A tyrosine in one of the target's helices sits within reach of three side chains of the starting binder, and it makes a good landmark for this site. The target is a PadR family transcriptional regulator from Oscillospiraceae, possibly just one domain of it, and the binder is a helical miniprotein of 85 residues.

Here is the target: MAIDTFKKGSIEMLTLLIMRETDIYGYQLVHLLKERSKGIITVQEGSLYPLLYRMVDAGYISGRDETVETKFGRRRTRVVYYMEPKGILRLEQLEKEYYEVQEGIENVFRYSQEHRSESSGWTGG

And here is the starting binder: MEEEESEEEREERAYARYILLRIFDHRFDKKYEELEKSGLSEEEYRRKEEKLDEIYDRYKELIKNSRPEEFDRLLEEYKRELERV

Here is the predicted structure of the unmutated complex.
């Protein structure tokens, strides 16, 4: 099953993780998310750019125009995104929240295991 | 002249167009990278490059002159034309 329920906060966190290593443009981000997650995590461009817009607006990342020269000397521009210092703090917050949720999930799993024998096979009456 | 739309409506149209242009550039960048990796001859590369640029310029102009309800259609047409390159 796709991890679509692994929602906005997770994609934002993973975006910041990638940007900590390198400045990127949007197409490259989609590619890296899929590649580094071994195909498990995908994001549609229709969801990506609203997210990037909100991250720029919040001051976590910035975009700059970058001029690139093509093979035969044509020049064109693209938006390259890079992490701001406030984004580092945001990433730390998102990582903390992620691990708190994982701990909560594990607690629920442990409760279920500890109470499985009480409910299964003992109500036969 | 239609100058009676609210500030909020103007901002929403500008946002929608901005997002569309980011997706538009995303698809262009992807296609251009494929072209650069293609190993084509200089002549074939230039022919495809010229076609990509013509498509890009034409649709960028169409988007400037369009209303938000046309955006989905324009994007789908653009994607289809890019696939033929």
């Amino acid at each position: 099953m796709a991890i679509d329920t692994f929602k906005k906060g997770s994609i934002e966190m993973l975006t910041l993780l990638i940007m900590r290593e390198t400045d990127i443009y949007g197409y490259q981000l989609v590619h890296l998310l899929k590649e580094r997650s071994k195909g498990i995590i995908t994001v549609q461009e229709g969801s990506l750019y609203p997210l990037l817009y909100r991250m720029v607006d919040a001051g976590y990342i910035s975009g700059r125009d970058e001029t690139v020269e093509t093979k035969f000397g044509r020049r064109r521009t693209r938006v390259v995104y890079y992490m701001e210092p406030k984004g580092i703090l945001r990433l730390e917050q998102l990582e903390k929240e992620y691990y708190e949720v994982q701990e909560g999930i594990e607690n629920v799993f442990r409760y279920s295991q500890e109470h499985r024998s009480e409910s299964s096979g003992w109500t036969g009456g | 002249m239609e100058e009676e739309e609210s500030e909020e409506e103007r901002e929403e149209r500008a946002y929608a167009r901005y997002i569309l242009l980011r997706i538009f550039d995303h698809r262009f960048d992807k296609k251009y990278e494929e072209l650069e990796k293609s190993g084509l001859s200089e002549e074939e590369y230039r022919r495809k490059e010229e076609k990509l640029d013509e498509i890009y310029d034409r649709y960028k102009e169409l988007i400037k002159n369009s209303r938000p309800e046309e955006f989905d259609r324009l994007l789908e047409e653009y994607k289809r034309e890019l696939e033929r390159v």

Our landmark is target Y49. The binder's first helix passes over it, near target Y27, E45 and Y53, while its second helix meets target F72 and R74. Every structure here is predicted, and every effect comes from comparing computed interfaces, with nothing measured. Each variant is built on the running best and judged against it, and mutations always refer to the binder.

We begin with Y15->W + R22->M, and the modelled interface deteriorates. The tryptophan rests on target Y53, as the tyrosine did. The methionine keeps the arginine's contact with target Y49 and trades V79 for L52 and Y81. Contacts also shift elsewhere, with binder F28 leaving target R76, so the cost is hard to assign.

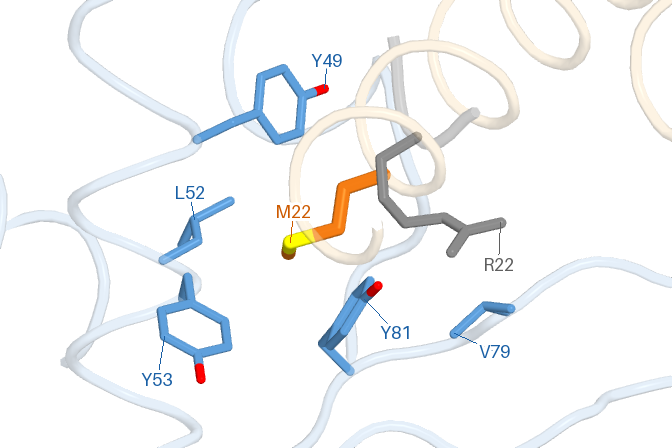
R22->M beside target Y49, L52, Y53, V79 and Y81, with the old side chain gray, the new one orange and the target's residues blue. In every panel, a dashed line is a polar contact in that particular model; the text follows the consensus of the predictions, so the two can differ.

E33->D + E49->D is predicted to bind more tightly. Both acids become one carbon shorter. Binder D33 still packs against target Y27 and hydrogen-bonds to it, while position 49 exchanges a hydrogen bond to target T70 for a salt bridge with R74, which it previously only lay against. That charge pair may explain the gain. We carry both mutations forward.

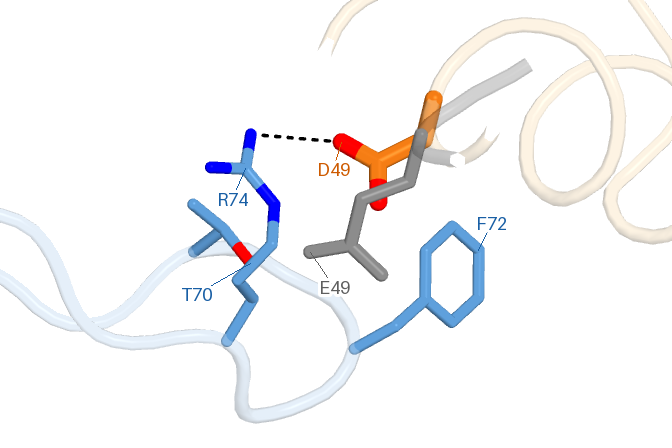
E49->D with target T70, F72 and R74.

With D29->L + R46->E, predicted binding is weaker. Binder D29 was pairing with target R76 and R78 and touching Y25 and Y27; leucine keeps only a contact with R78. Position 46 stays against target F72 despite its reversed charge. The likelier cost is losing two salt bridges with no new packing in return.

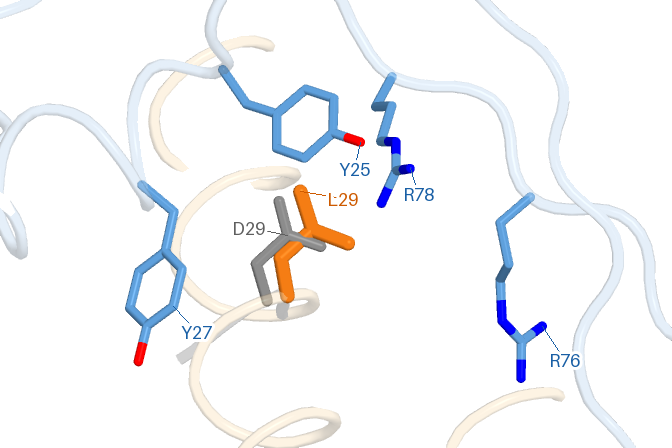
D29->L with target Y25, Y27, R76 and R78.

R22->W + D53->L is predicted to diminish binding drastically, and the binder can no longer be placed reliably. Tryptophan may be too bulky where the arginine lay against target Y49 and V79, and leucine cannot reproduce the aspartate's salt bridge to target R74. Either could be responsible.

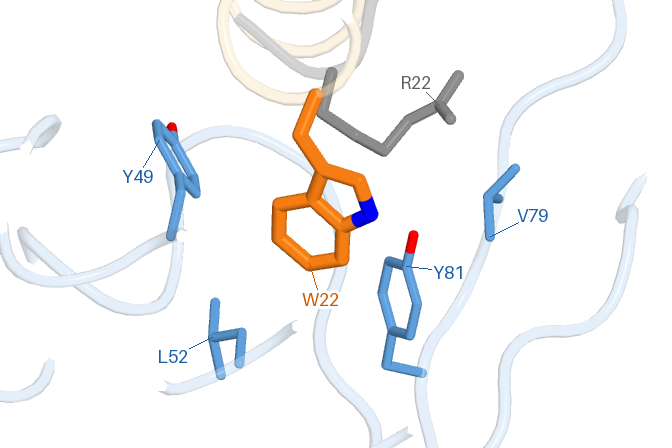
R22->W with target Y49, L52, V79 and Y81.

Next comes Y15->F + R22->G + D29->E, which underperforms in silico. The phenylalanine adds target P50 to its contact with Y53, and the glutamate keeps the aspartate's partners. Glycine, however, loses target V79 and only grazes Y49. Perhaps it leaves a gap that nothing in this variant fills.

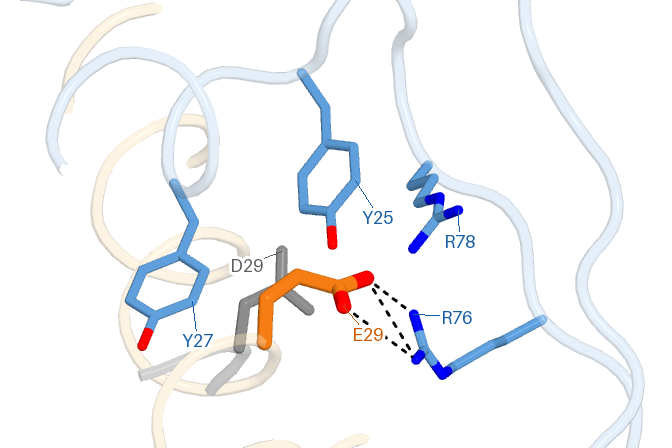
D29->E with target Y25, Y27, R76 and R78.

For H26->L + D29->R, predicted binding is far weaker, and no trustworthy arrangement of the complex emerges. The histidine lay among target Y27, V30, E45 and Y49, with a hydrogen bond to Y49 that a leucine side chain cannot make. The new arginine would face target R76 and R78, plausibly turning attraction into repulsion.

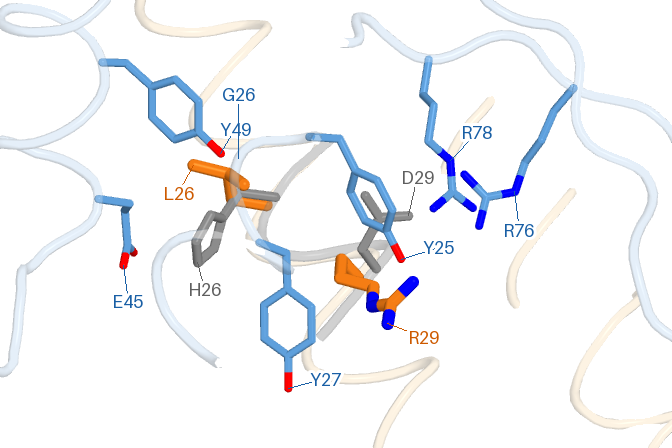
H26->L + D29->R laid onto the earlier design's pose, with target Y25, G26, Y27, E45, Y49, R76 and R78.

Now take H26->Y + D29->W + E36->D. The modelled interface improves. Binder Y26 gives up the histidine's hydrogen bond but keeps all four packing partners and adds target G26. Binder W29 forgoes the salt bridges and lies against target Y25, V68, R76 and R78. A broad aromatic face can stack on arginines, which may compensate where leucine could not. Position 36 has no stable contact before or after. All three mutations join the running best.

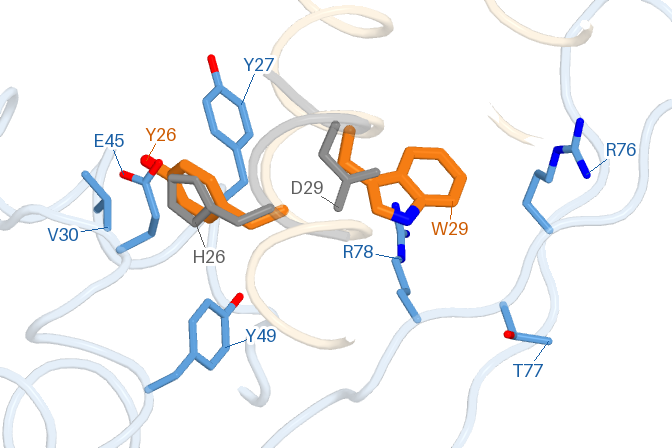
H26->Y + D29->W with target Y27, V30, E45, Y49, R76, T77 and R78.

R22->Y + D25->E + D57->T is predicted to bind much more weakly. The tyrosine stays on target Y49 and swaps V79 for G26 and L52, while positions 25 and 57 make no lasting contact in either form. The contacts don't explain so large a drop, although this is another setback involving a big ring at position 22.

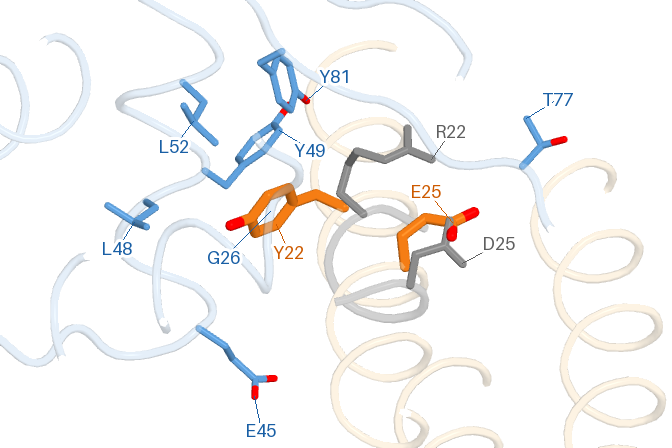
R22->Y + D25->E with target G26, E45, L48, Y49, L52, T77 and Y81.

With R27->E + K30->D + Y32->H, the modelled interface deteriorates sharply. Binder R27 formed a salt bridge with target E45, and the mutation puts two negative charges side by side, making it the obvious suspect. Positions 30 and 32 still touch target Y27 and T70, respectively, though binder W29 slips off target Y25.

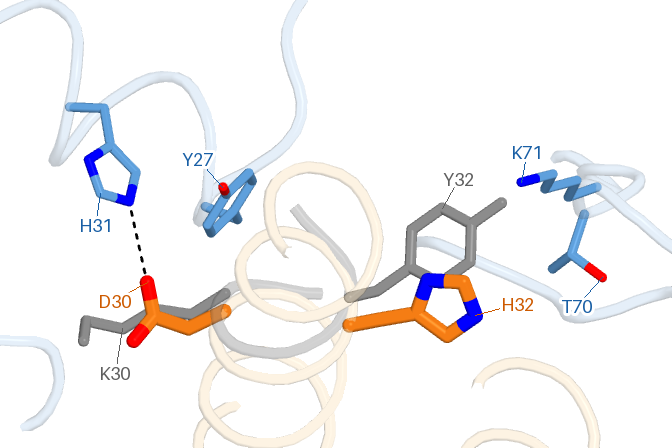
Y32->H + K30->D with target Y27, H31, T70 and K71.

Y26->M + Y45->F + Y56->E underperforms badly in silico. Methionine keeps most of the tyrosine's neighbors but misses target G26, and binder W29 again loses target Y25. Binder F45 remains on target K71 and F72, and E56 just brushes target R76. A new salt bridge from binder D36 to target K71 is not enough. A flexible chain may fill position 26 less well than a flat ring.

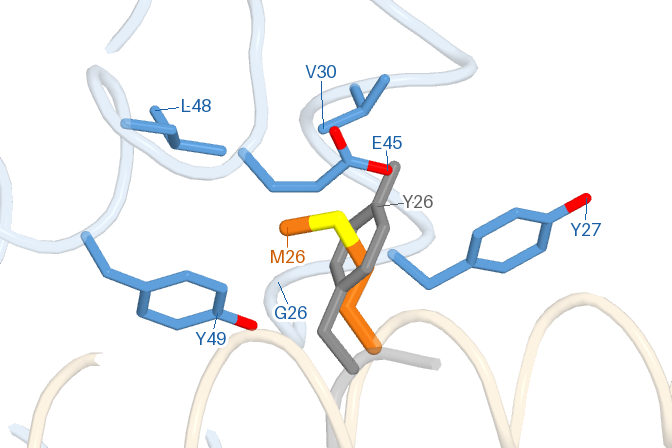
Y26->M with target G26, Y27, V30, E45, L48 and Y49.

For Y18->F + R22->G + D25->E, predicted binding is stronger. Binder Y18 touched only target Y53; without the hydroxyl, F18 settles among Y49, L52, Y53 and Y81. The backbone of binder G22 hydrogen-bonds to target Y49, E25 reaches target R78, and binder Y15 picks up target P50.

We have seen both R22->G and D25->E in variants that lost ground, so context seems to matter. Position 18 is one helical turn from 22, and removing the arginine may open room that the phenylalanine can use. The three mutations go forward together.

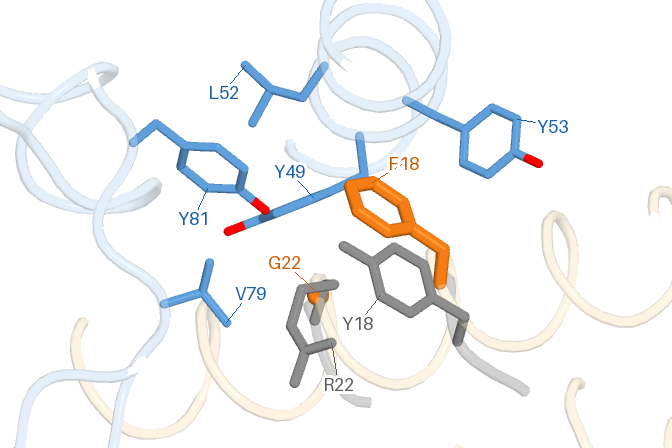
Y18->F + R22->G with target Y49, L52, Y53, V79 and Y81.

D33->F + D36->R + D53->N leaves predicted binding essentially unchanged. Binder F33 still packs on target Y27, without the hydrogen bond, and position 36 loses its faint contact with target K71. Binder N53 replaces salt bridges to target R74 and R76 with a hydrogen bond to R76, while staying against R74. Those charge pairs appear dispensable in this combination. The running best stands.

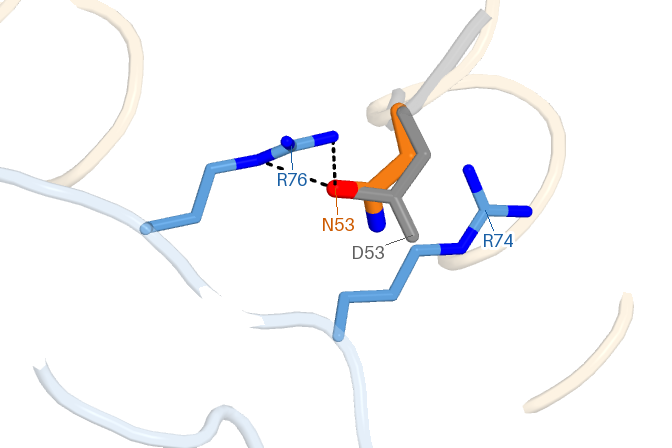
D53->N with target R74 and R76.

Y15->F + Y56->D + D57->E performs about equally in silico. The phenylalanine covers target P50 and Y53 just as the tyrosine did. Binder D56 gains a salt bridge to target R76, while E57 loses the aspartate's bridges to R74 and R76. Gains and losses may cancel, and we keep none of these mutations.

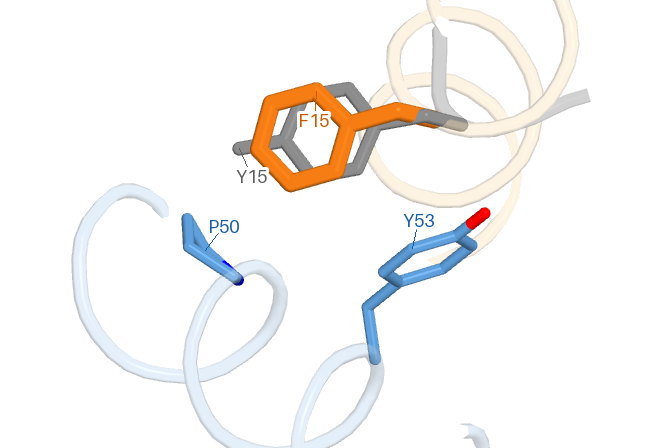
Y15->F with target P50 and Y53.

Y32->W + D33->E is predicted to diminish binding. The tryptophan stays on target T70 but lacks the tyrosine's hydrogen bond to the backbone of K71. The longer acid still touches target Y27, but its hydrogen bond moves to target Y25. Both changes disturb polar contacts that depend on reach and geometry, and either might matter.

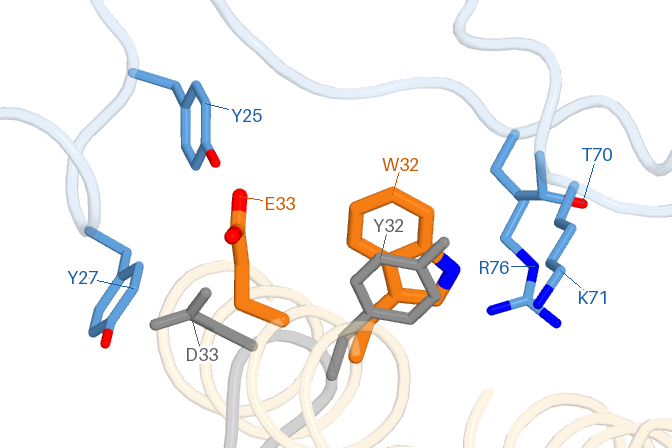
Y32->W + D33->E with target Y25, Y27, T70, K71 and R76.

With E11->P + F18->V, the binder is predicted to bind far more weakly, and it shifts on the target. Valine touches only target P50, abandoning all four of the phenylalanine's partners. Binder Y15 and I19 lose contacts too, and new ones farther along the helix do not compensate. Binder E11 only skimmed target Y53, but a proline there could distort the helix, so the smaller side chain at 18 may not be the whole story.

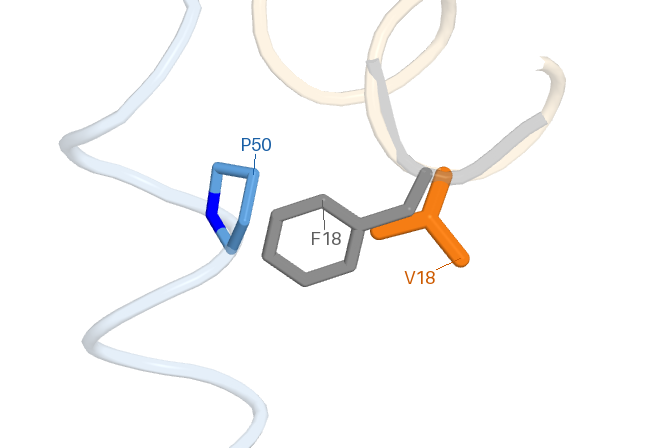
F18->V with target P50, the old binder laid onto the new pose.

Y15->L + F28->Y makes no real difference to the modelled interface. Leucine holds on to target Y53 and lets go of P50, while the tyrosine lies against target R76 as the phenylalanine did. Binder I23 gains a contact with target Y49. Both positions seem to allow some latitude, and the running best stays.

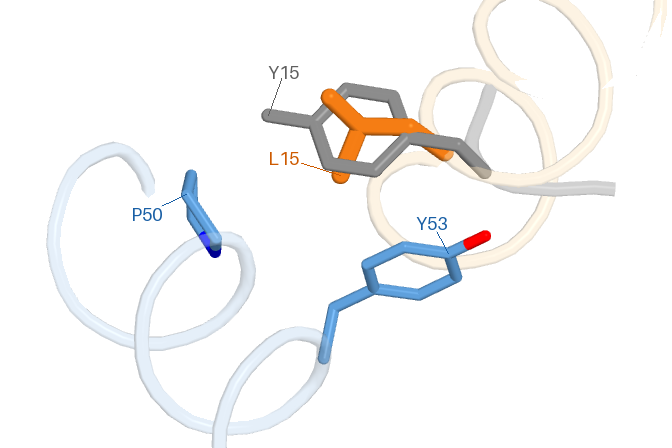
Y15->L with target P50 and Y53.

The best design overall therefore carries Y18->F + R22->G + D25->E + H26->Y + D29->W + E33->D + E36->D + E49->D. Its interface is predicted with confidence, and its computed binding is far stronger than that of the start.

Here is its sequence: MEEEESEEEREERAYARFILLGIFEYRFWKKYDELDKSGLSEEEYRRKDEKLDEIYDRYKELIKNSRPEEFDRLLEEYKRELERV

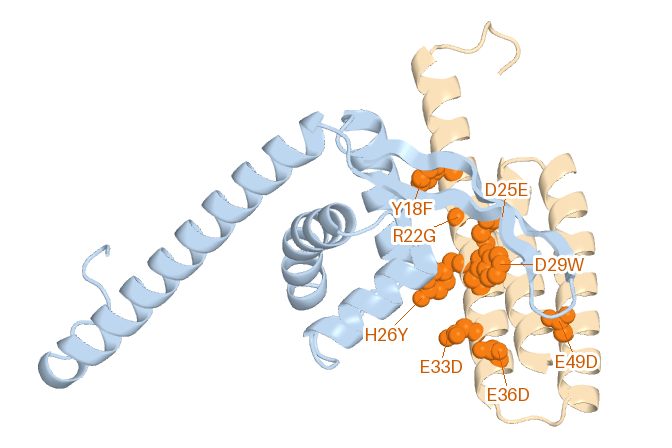
The whole final complex, with the target pale blue, the binder pale orange and the side chains that differ from the start as orange spheres.

So what does this target want? Mutations always came in groups, so these are inferences, but the predictions favor three aromatic anchors on the binder's first helix. They are a phenylalanine at 18 against target Y49, L52, Y53 and Y81, a tyrosine at 26 between target Y27 and Y49, and a tryptophan at 29 across target R76 and R78. Glycine at 22 is favored in company with binder F18 and E25. Binder position 15 accepts tyrosine, phenylalanine or leucine.

Around that core, the predictions favor an arginine at binder position 27 facing target E45, a tyrosine at 32 reaching the backbone of target K71, and aspartate over glutamate at 33, beside target Y27. On the second helix, binder Y45, R46 and D49 lie against target F72. Binder D53 and D57 pair with target R74 and R76, though those salt bridges appear negotiable.

The predictions argue against bulky rings at binder position 22, aliphatic replacements for the anchors, proline within the first helix, and like charges facing target E45 or the target's arginines.